Researcher: The target is the toluene tolerance protein from Oceanospirillales.

Target sequence: MGALHRRKEGRSMKWLLSTSLVLWLLSPLAMATESGPEQVVRDITDRMLVLLKEQRALYHSDPETLYRALDELLTPVVAFDAIASSVVSAKYNRDATPEQMQRFEGVFKRSLVEFYGKAISQFDDSQFNITIVVKPVDPGKLDKRRVPVDMDVTTANGTLIPLTYTMFQDDNGNWKMRNVIVNGINIGKLFRTQFDQAMQDNNKNLQYVIDNWGAILSQSNELQSS

Starting nanobody, numbered sequentially along its chain: QVQLQESGGGLVQPGGSLRLSCAASGTVFIPLQMGWYRQAPGKERELVASIKGDDDTNYAESVEGRFTISRDNVKNTLYLQMNSLKPEDTAMYYCRDAVTDSWGQGTQVTVSS

A model of the two together, with the target as the first chain:
Amino acid sequence: MGALHRRKEGRSMKWLLSTSLVLWLLSPLAMATESGPEQVVRDITDRMLVLLKEQRALYHSDPETLYRALDELLTPVVAFDAIASSVVSAKYNRDATPEQMQRFEGVFKRSLVEFYGKAISQFDDSQFNITIVVKPVDPGKLDKRRVPVDMDVTTANGTLIPLTYTMFQDDNGNWKMRNVIVNGINIGKLFRTQFDQAMQDNNKNLQYVIDNWGAILSQSNELQSS
Amino acid sequence: QVQLQESGGGLVQPGGSLRLSCAASGTVFIPLQMGWYRQAPGKERELVASIKGDDDTNYAESVEGRFTISRDNVKNTLYLQMNSLKPEDTAMYYCRDAVTDSWGQGTQVTVSS
Repeated sequence: MGALHRRKEGRSMKWLLSTSLVLWLLSPLAMATESGPEQVVRDITDRMLVLLKEQRALYHSDPETLYRALDELLTPVVAFDAIASSVVSAKYNRDATPEQMQRFEGVFKRSLVEFYGKAISQFDDSQFNITIVVKPVDPGKLDKRRVPVDMDVTTANGTLIPLTYTMFQDDNGNWKMRNVIVNGINIGKLFRTQFDQAMQDNNKNLQYVIDNWGAILSQSNELQSS
Repeated sequence: QVQLQESGGGLVQPGGSLRLSCAASGTVFIPLQMGWYRQAPGKERELVASIKGDDDTNYAESVEGRFTISRDNVKNTLYLQMNSLKPEDTAMYYCRDAVTDSWGQGTQVTVSS
């Protein structure tokens, strides 16, 4: 009777402590870490793969539906305003109006959605036989406002493609992508170089380059089409 | 989905120079992992030079110091500057992308007097 009574009381005390501890640990930490930068990268990657597997064929029959799906997927997790500002750079955005910058943000996003929608529609099913590993964030490189998230893609032929997403926390606490490094190439810097070249090629006419960015980008990534 | 087209080959005298170009076309979805290979008559195809990122280059010992690989990421074009050419550099030169495992058709380099 005494041994069973003490054992039962010990289990009850441990249960109460465990329950209280779990509630304490989950409430504030869950809110603070629920959408961390590596989880945002995992979520967008998984959703993109599902979208591409299920809907890429829409490009041939209803490309606008594919573009809308891509836009809806990317807009919450990509800092298009910050990227557009960085692509124009201090060299030109000092002289840009807020209306011109807002215009470019819209054209930039649309052009990327159209380009990737077209590129992806040309994949066959075997090209999705890839392995993706999103790496944990390195605590030794932690910068709360700017966090690199590394991701490795291994293609079906065994080629490793390293990516590093530059994740940035906005004023609302949301993590968004501001840049990516692919195969050691800084994509944001590449777009900035393309923008600067377009400005030089067009007599530094900012409005013209903004209004024609989609065509300029397509020419840069499509050599000698039929 | 990526097509590679080499150019810039030709006939050159020993000690001369050539610049090869490789234009990537089609849908270039991500930056490519590109390199130059060559095949002389009766020999196996061999790596000449490769580049990862902006400055991670690798050269065959037989060409190091004489050849320089580079690329223009805006134009998606790979280059091979070949200086101090020797008769043993005579070969068909090929551009390759490891990401898509794509090959160009090749450009002939002939070094003879």

Modeller: All structures and binding outcomes here are computed predictions, not laboratory measurements.

Researcher: The first candidate changes the binder's CDR1: I to F at position 30 and P to I at position 31. I30 touches target I161 and V182; P31 touches target V182, I185 and I187, and its backbone hydrogen-bonds to N183. What happens?

Modeller: Predicted affinity is higher, making this the running best. F30 meets target V182, I187 and L190, while I31 only grazes I185. The ring may fill this hydrophobic patch better, though neither change is tested alone.

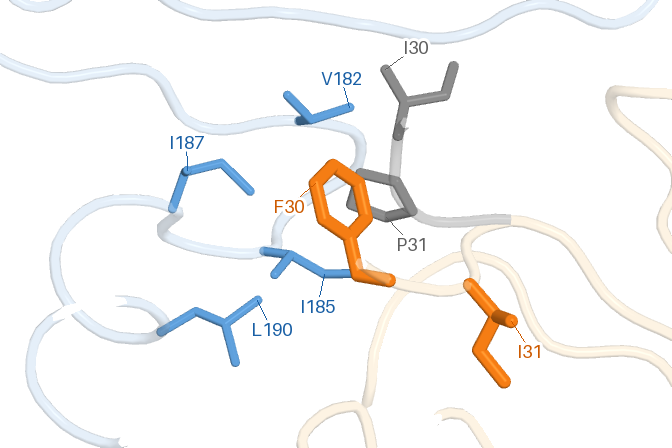
I to F at position 30 and P to I at position 31, with the old binder overlaid on the new pose: old side chains gray, new orange, and target V182, I185, I187 and L190 blue. Only one of the repeated predictions is pictured each time, with dashes for its possible hydrogen bonds; the text goes by what most predictions agree on, which may be fewer bonds.

Researcher: What about Q to T at position 33 and, in CDR3, A to L at position 98? Q33 hydrogen-bonds to target N183 and the L160 backbone; A98's backbone bonds to target N157 and T159.

Modeller: It is predicted to bind far more weakly, with no reliable placement. Threonine may be too short to bridge glutamine's partners.

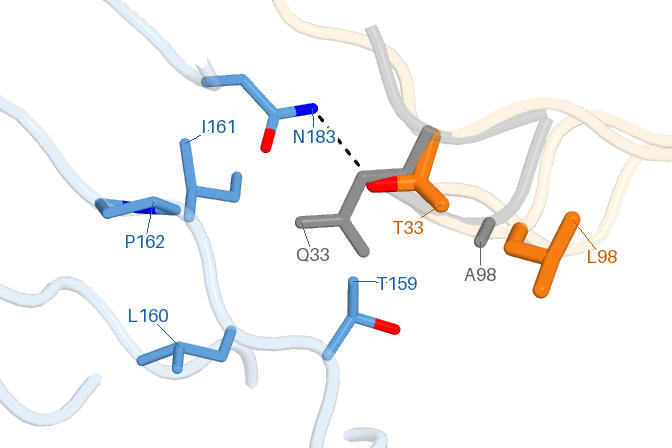
Q to T at position 33 and A to L at position 98, with target T159, L160 and N183.

Researcher: Suppose Q to T at position 33 comes instead with I to F at position 31, which grazes target I185?

Modeller: That underperforms the running best in silico. In a shifted pose, F31 touches target V182 and its backbone bonds to N183. T33 keeps the bond to target N183 but loses L160, a plausible cost.

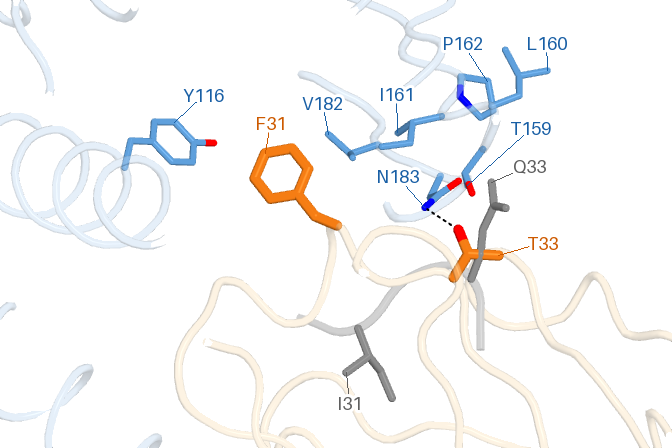
Q to T at position 33 and I to F at position 31, with target L160, V182 and N183.

Researcher: And F to G at position 30, on the hydrophobic patch, with Q to N at position 33, which bridges target L160 and N183?

Modeller: Predicted affinity is much lower, and the pose is uncertain. Glycine removes the ring and asparagine shortens the amide's reach; either could matter.

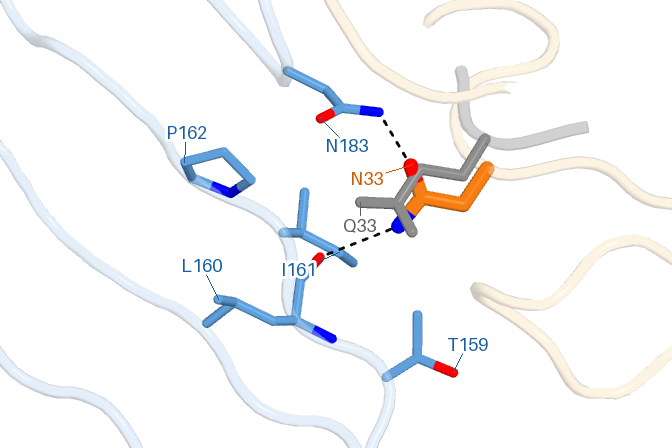
Q to N at position 33, with target L160 and N183.

Researcher: Next come F to L at position 29 and F to Y at position 30. F29 rests against target L112, F115 and F191, and F30 against target V182, I187 and L190.

Modeller: This is expected to be a weaker binder. The pose moves, and Y30 hydrogen-bonds to target Y116 while touching I185, I187 and L190. Binder L29 has no lasting contact, which may outweigh the new bond.

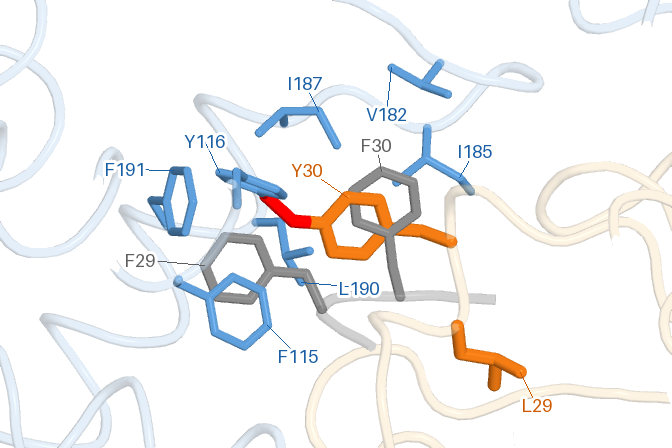
F to L at position 29 and F to Y at position 30, with target F115, Y116 and I187.

Researcher: How about L to F at position 32 and, in CDR2, G to Y at position 53? L32 touches target V182; G53 brushes target N183.

Modeller: The pair is computed to be strongly unfavorable. No dependable pose emerges; perhaps the added rings crowd the interface.

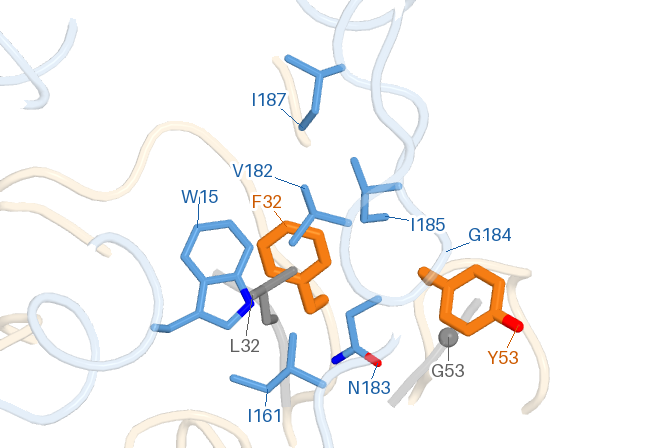
L to F at position 32 and G to Y at position 53, with target V182 and N183.

Researcher: Take T to S at position 27 and L to E at position 32. T27 touches target F115, K118 and A119 and hydrogen-bonds to Q122; L32 lies against target V182.

Modeller: Binding is predicted to be far weaker, with no trustworthy contacts to inspect. A charge beside hydrophobic target V182 could be costly.

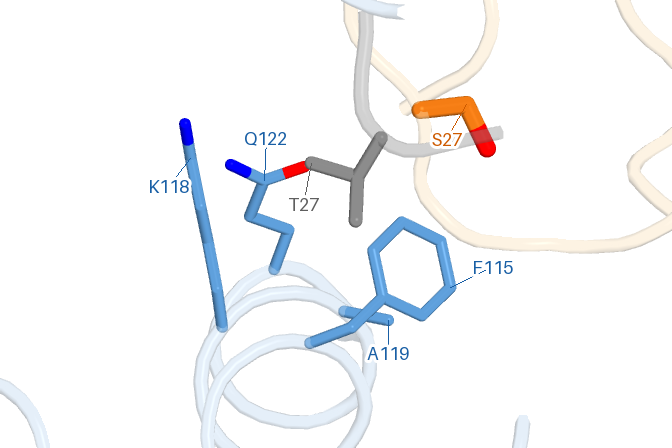
T to S at position 27, overlaid on the earlier pose, with target F115, A119 and Q122.

Researcher: What of L to N at position 32, against target V182, and A to P at position 98, whose backbone bonds to target N157 and T159?

Modeller: It greatly underperforms in silico and cannot be placed reliably. Asparagine is polar and proline lacks a backbone hydrogen donor, so both contacts may suffer.

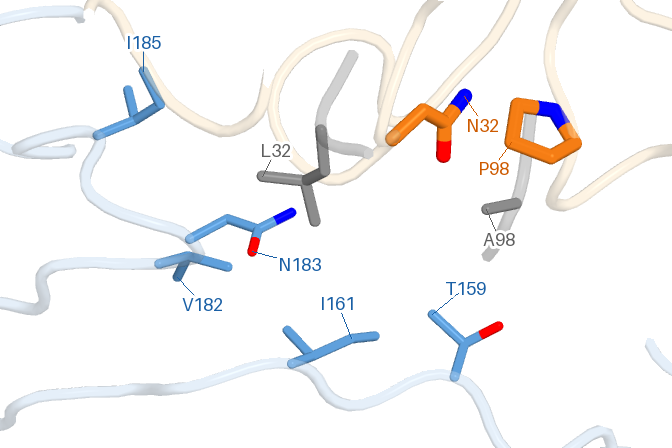
L to N at position 32 and A to P at position 98, with target T159 and V182.

Researcher: And F to V at position 29 with T to E at position 100? F29 touches target L112, F115 and F191; T100, in CDR3, skims target Q127.

Modeller: Predicted affinity is far lower. The binding geometry is unresolved, but valine may fall short of the surface the ring reaches.

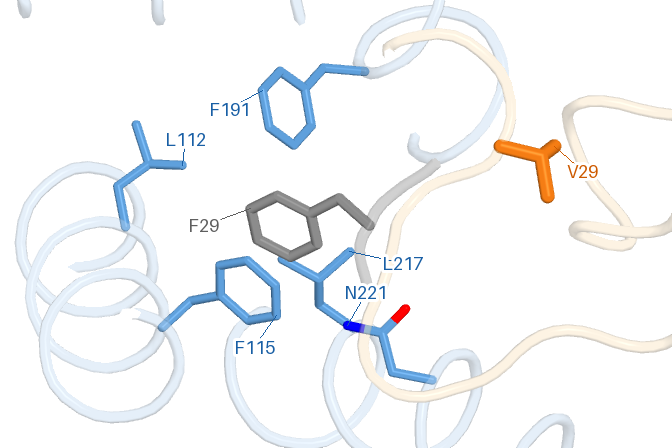
F to V at position 29, overlaid on the earlier pose, with target L112, F115 and F191.

Researcher: Consider G to H at position 26 and K to S at position 52. G26 has no stable contact; K52's backbone bonds to target N183.

Modeller: A much weaker binder is expected, with no convincing pose. Serine could make the same backbone bond, so the contacts don't explain this.

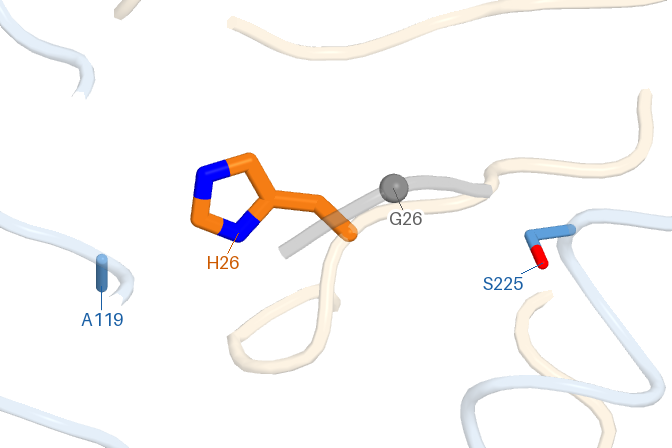
G to H at position 26, overlaid on the earlier pose, with target A119 and S225.

Researcher: What if F to L at position 29, against target L112, F115 and F191, joins Q to N at position 33, bonded to target L160 and N183?

Modeller: The combination is computed to be very unfavorable, and its placement is doubtful. Both side chains shrink, possibly loosening separate anchors at once.

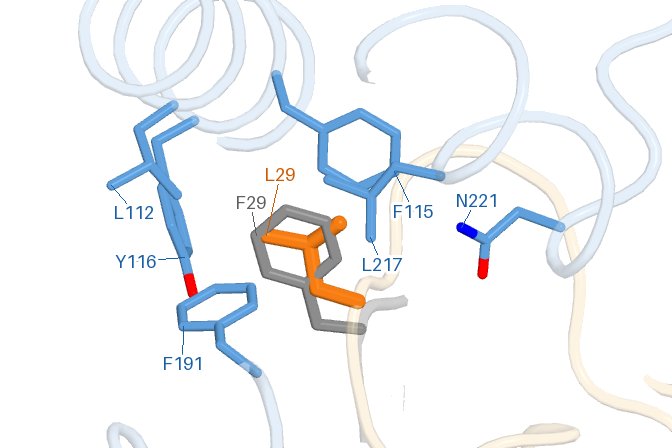
F to L at position 29, with target L112, F115 and F191.

Researcher: Now G to D at position 53 and R to P at position 96? The old residues lightly touch target N183 and N157, respectively.

Modeller: It is predicted to bind much more weakly, without a settled pose. Such faint contacts explain little; losing glycine or adding proline might distort the loops.

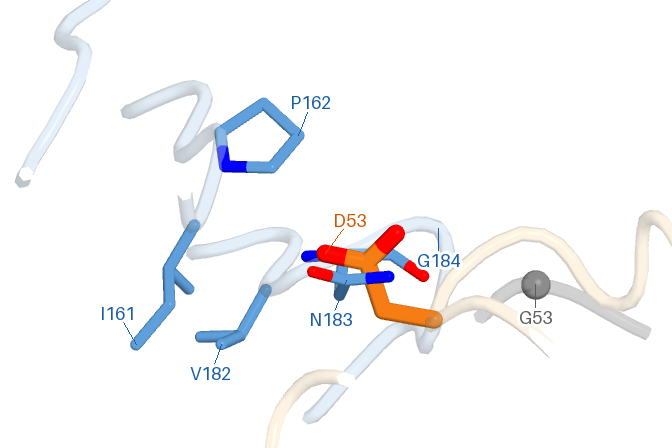
G to D at position 53, overlaid on the earlier pose, with target N183 and G184.

Researcher: How do D to Q at position 54 and A to D at position 98 fare? D54, in CDR2, has no persistent contact; A98's backbone bonds to target N157 and T159.

Modeller: This candidate is predicted to bind more tightly and becomes the running best. D98 keeps those bonds. As the pose shifts, binder F30, I31 and Q54 gain backbone bonds to target N183, while binder T27 leaves target F115, K118 and A119. The new bonds may explain the gain, but neither change can take sole credit.

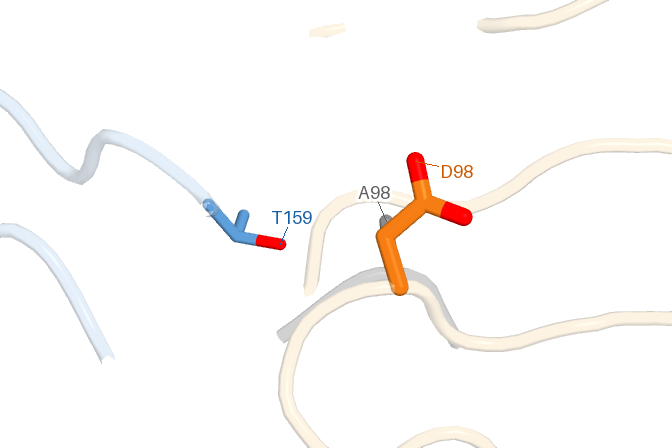
A to D at position 98, with target T159.

Researcher: From there, what about V to Y at position 28 and Q to Y at position 33? V28 touches target F115 and Y116; Q33 touches target T159 and bonds to L160 and N183.

Modeller: Predicted affinity is much lower. Y33 retains both bonds and Y28 reaches target A119 and F123, but binder F30 loses its bond to target N183, and CDR3 loses contacts with target F123 and N157. The added bulk may displace neighbours.

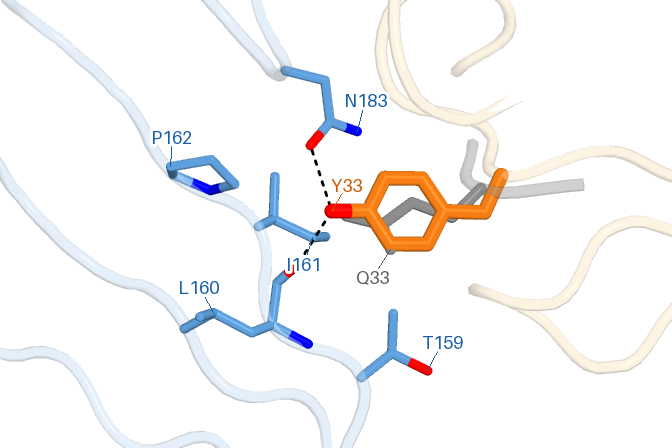
Q to Y at position 33, with target T159, L160 and N183.

Researcher: And L to I at position 32 with G to S at position 53? Both old residues brush target N183, and G53 also skims target I185.

Modeller: They underperform by a wide margin in silico, leaving no credible pose. Those light contacts don't account for it; loop shape may be sensitive here.

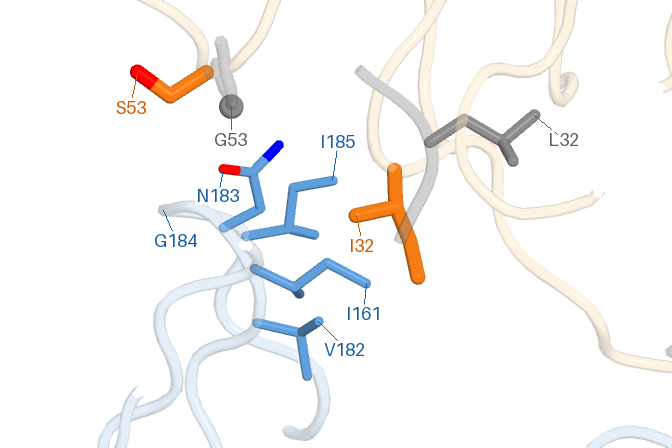
L to I at position 32 and G to S at position 53, with target N183 and I185.

Researcher: Next are V to G at position 28 and F to I at position 30. V28 touches target F115 and Y116; F30 touches target Y116, V182, I187 and L190, with a backbone bond to N183.

Modeller: This is expected to be a far weaker binder. G28 hardly reaches target F115; I30 keeps the bond but lies against only target I185 and I187. Reduced hydrophobic contact is a likely cause.

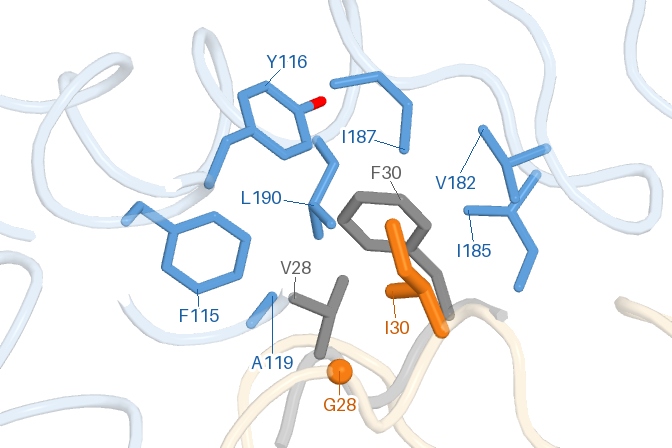
V to G at position 28 and F to I at position 30, with target F115, V182 and I187.

Researcher: Suppose F to I at position 30, on that same patch, accompanies Q to T at position 33, which contacts target T159, L160 and N183?

Modeller: That is computed to be highly unfavorable. I30 holds no steady contact and T33 merely grazes target T159, suggesting that both anchors fail.

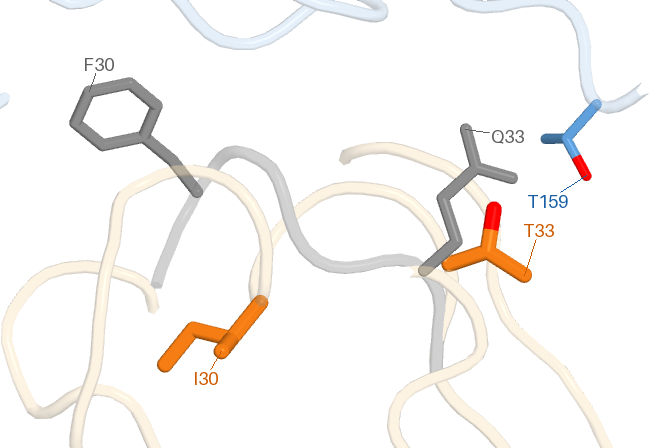
F to I at position 30 and Q to T at position 33, with target T159 and the old binder overlaid on the new pose.

Researcher: What about T to A at position 27 and V to P at position 28? T27 skims target N221; V28 touches target F115 and Y116.

Modeller: This outperforms the running best in silico and replaces it. A27 brushes target Q122, and P28 sits against target F115 and A119. F30 loses target L190 and Q33 loses target T159, so contacts alone don't explain the gain; proline may steady CDR1.

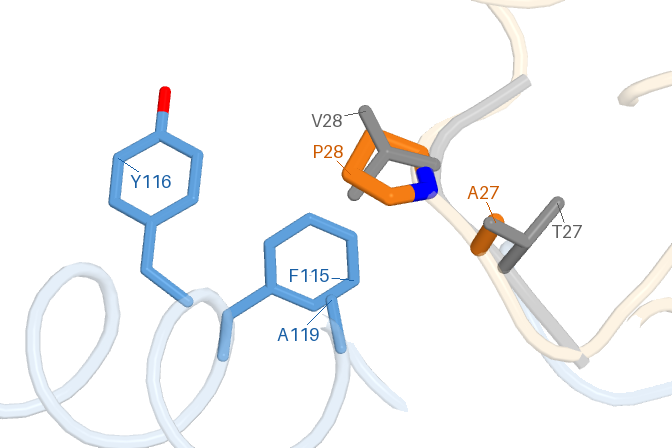
T to A at position 27 and V to P at position 28, with target F115, Y116 and A119.

Researcher: Which design is best overall?

Modeller: That last candidate, with predicted affinity far higher than the starting nanobody's. It carries the new residues A27, P28, F30, I31, Q54 and D98.

Final sequence: QVQLQESGGGLVQPGGSLRLSCAASGAPFFILQMGWYRQAPGKERELVASIKGQDDTNYAESVEGRFTISRDNVKNTLYLQMNSLKPEDTAMYYCRDDVTDSWGQGTQVTVSS

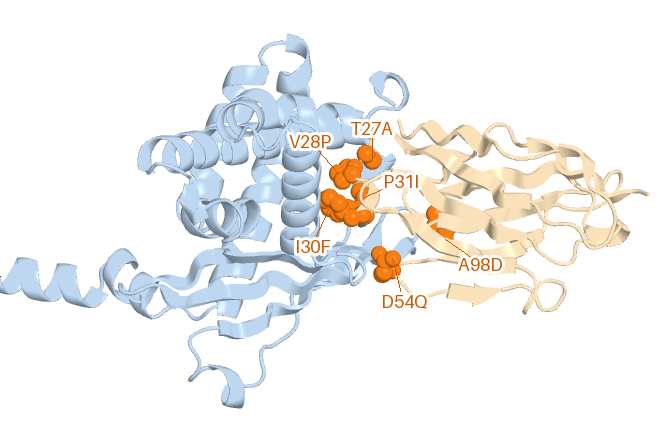
The final complex, with the target pale blue, the binder pale orange and side chains that differ from the start as orange spheres.

Researcher: What does this target want from a binder?

Modeller: The predictions favor a CDR1 combining hydrophobic contact with hydrogen bonds: compact proline at 28 against target F115 and A119, phenylalanine at 30 against target V182, I185 and I187, and isoleucine at 31 against target V182. The backbones at 30 and 31 bond to target N183, and glutamine at 33 bridges target N183 and L160.

In CDR3, D98's backbone bonds to target N157 and T159, V99 and T100 cover target I161 and F123, and D101 bonds to target N157. Framework S25, N73, V74 and N76 extend the interface.

Because the changes come in pairs, individual preferences are inferences. Still, the predictions argue against shrinking binder positions 29 or 30, putting glycine or tyrosine at 28, shortening or enlarging Q33, and replacing L32 or G53, even conservatively.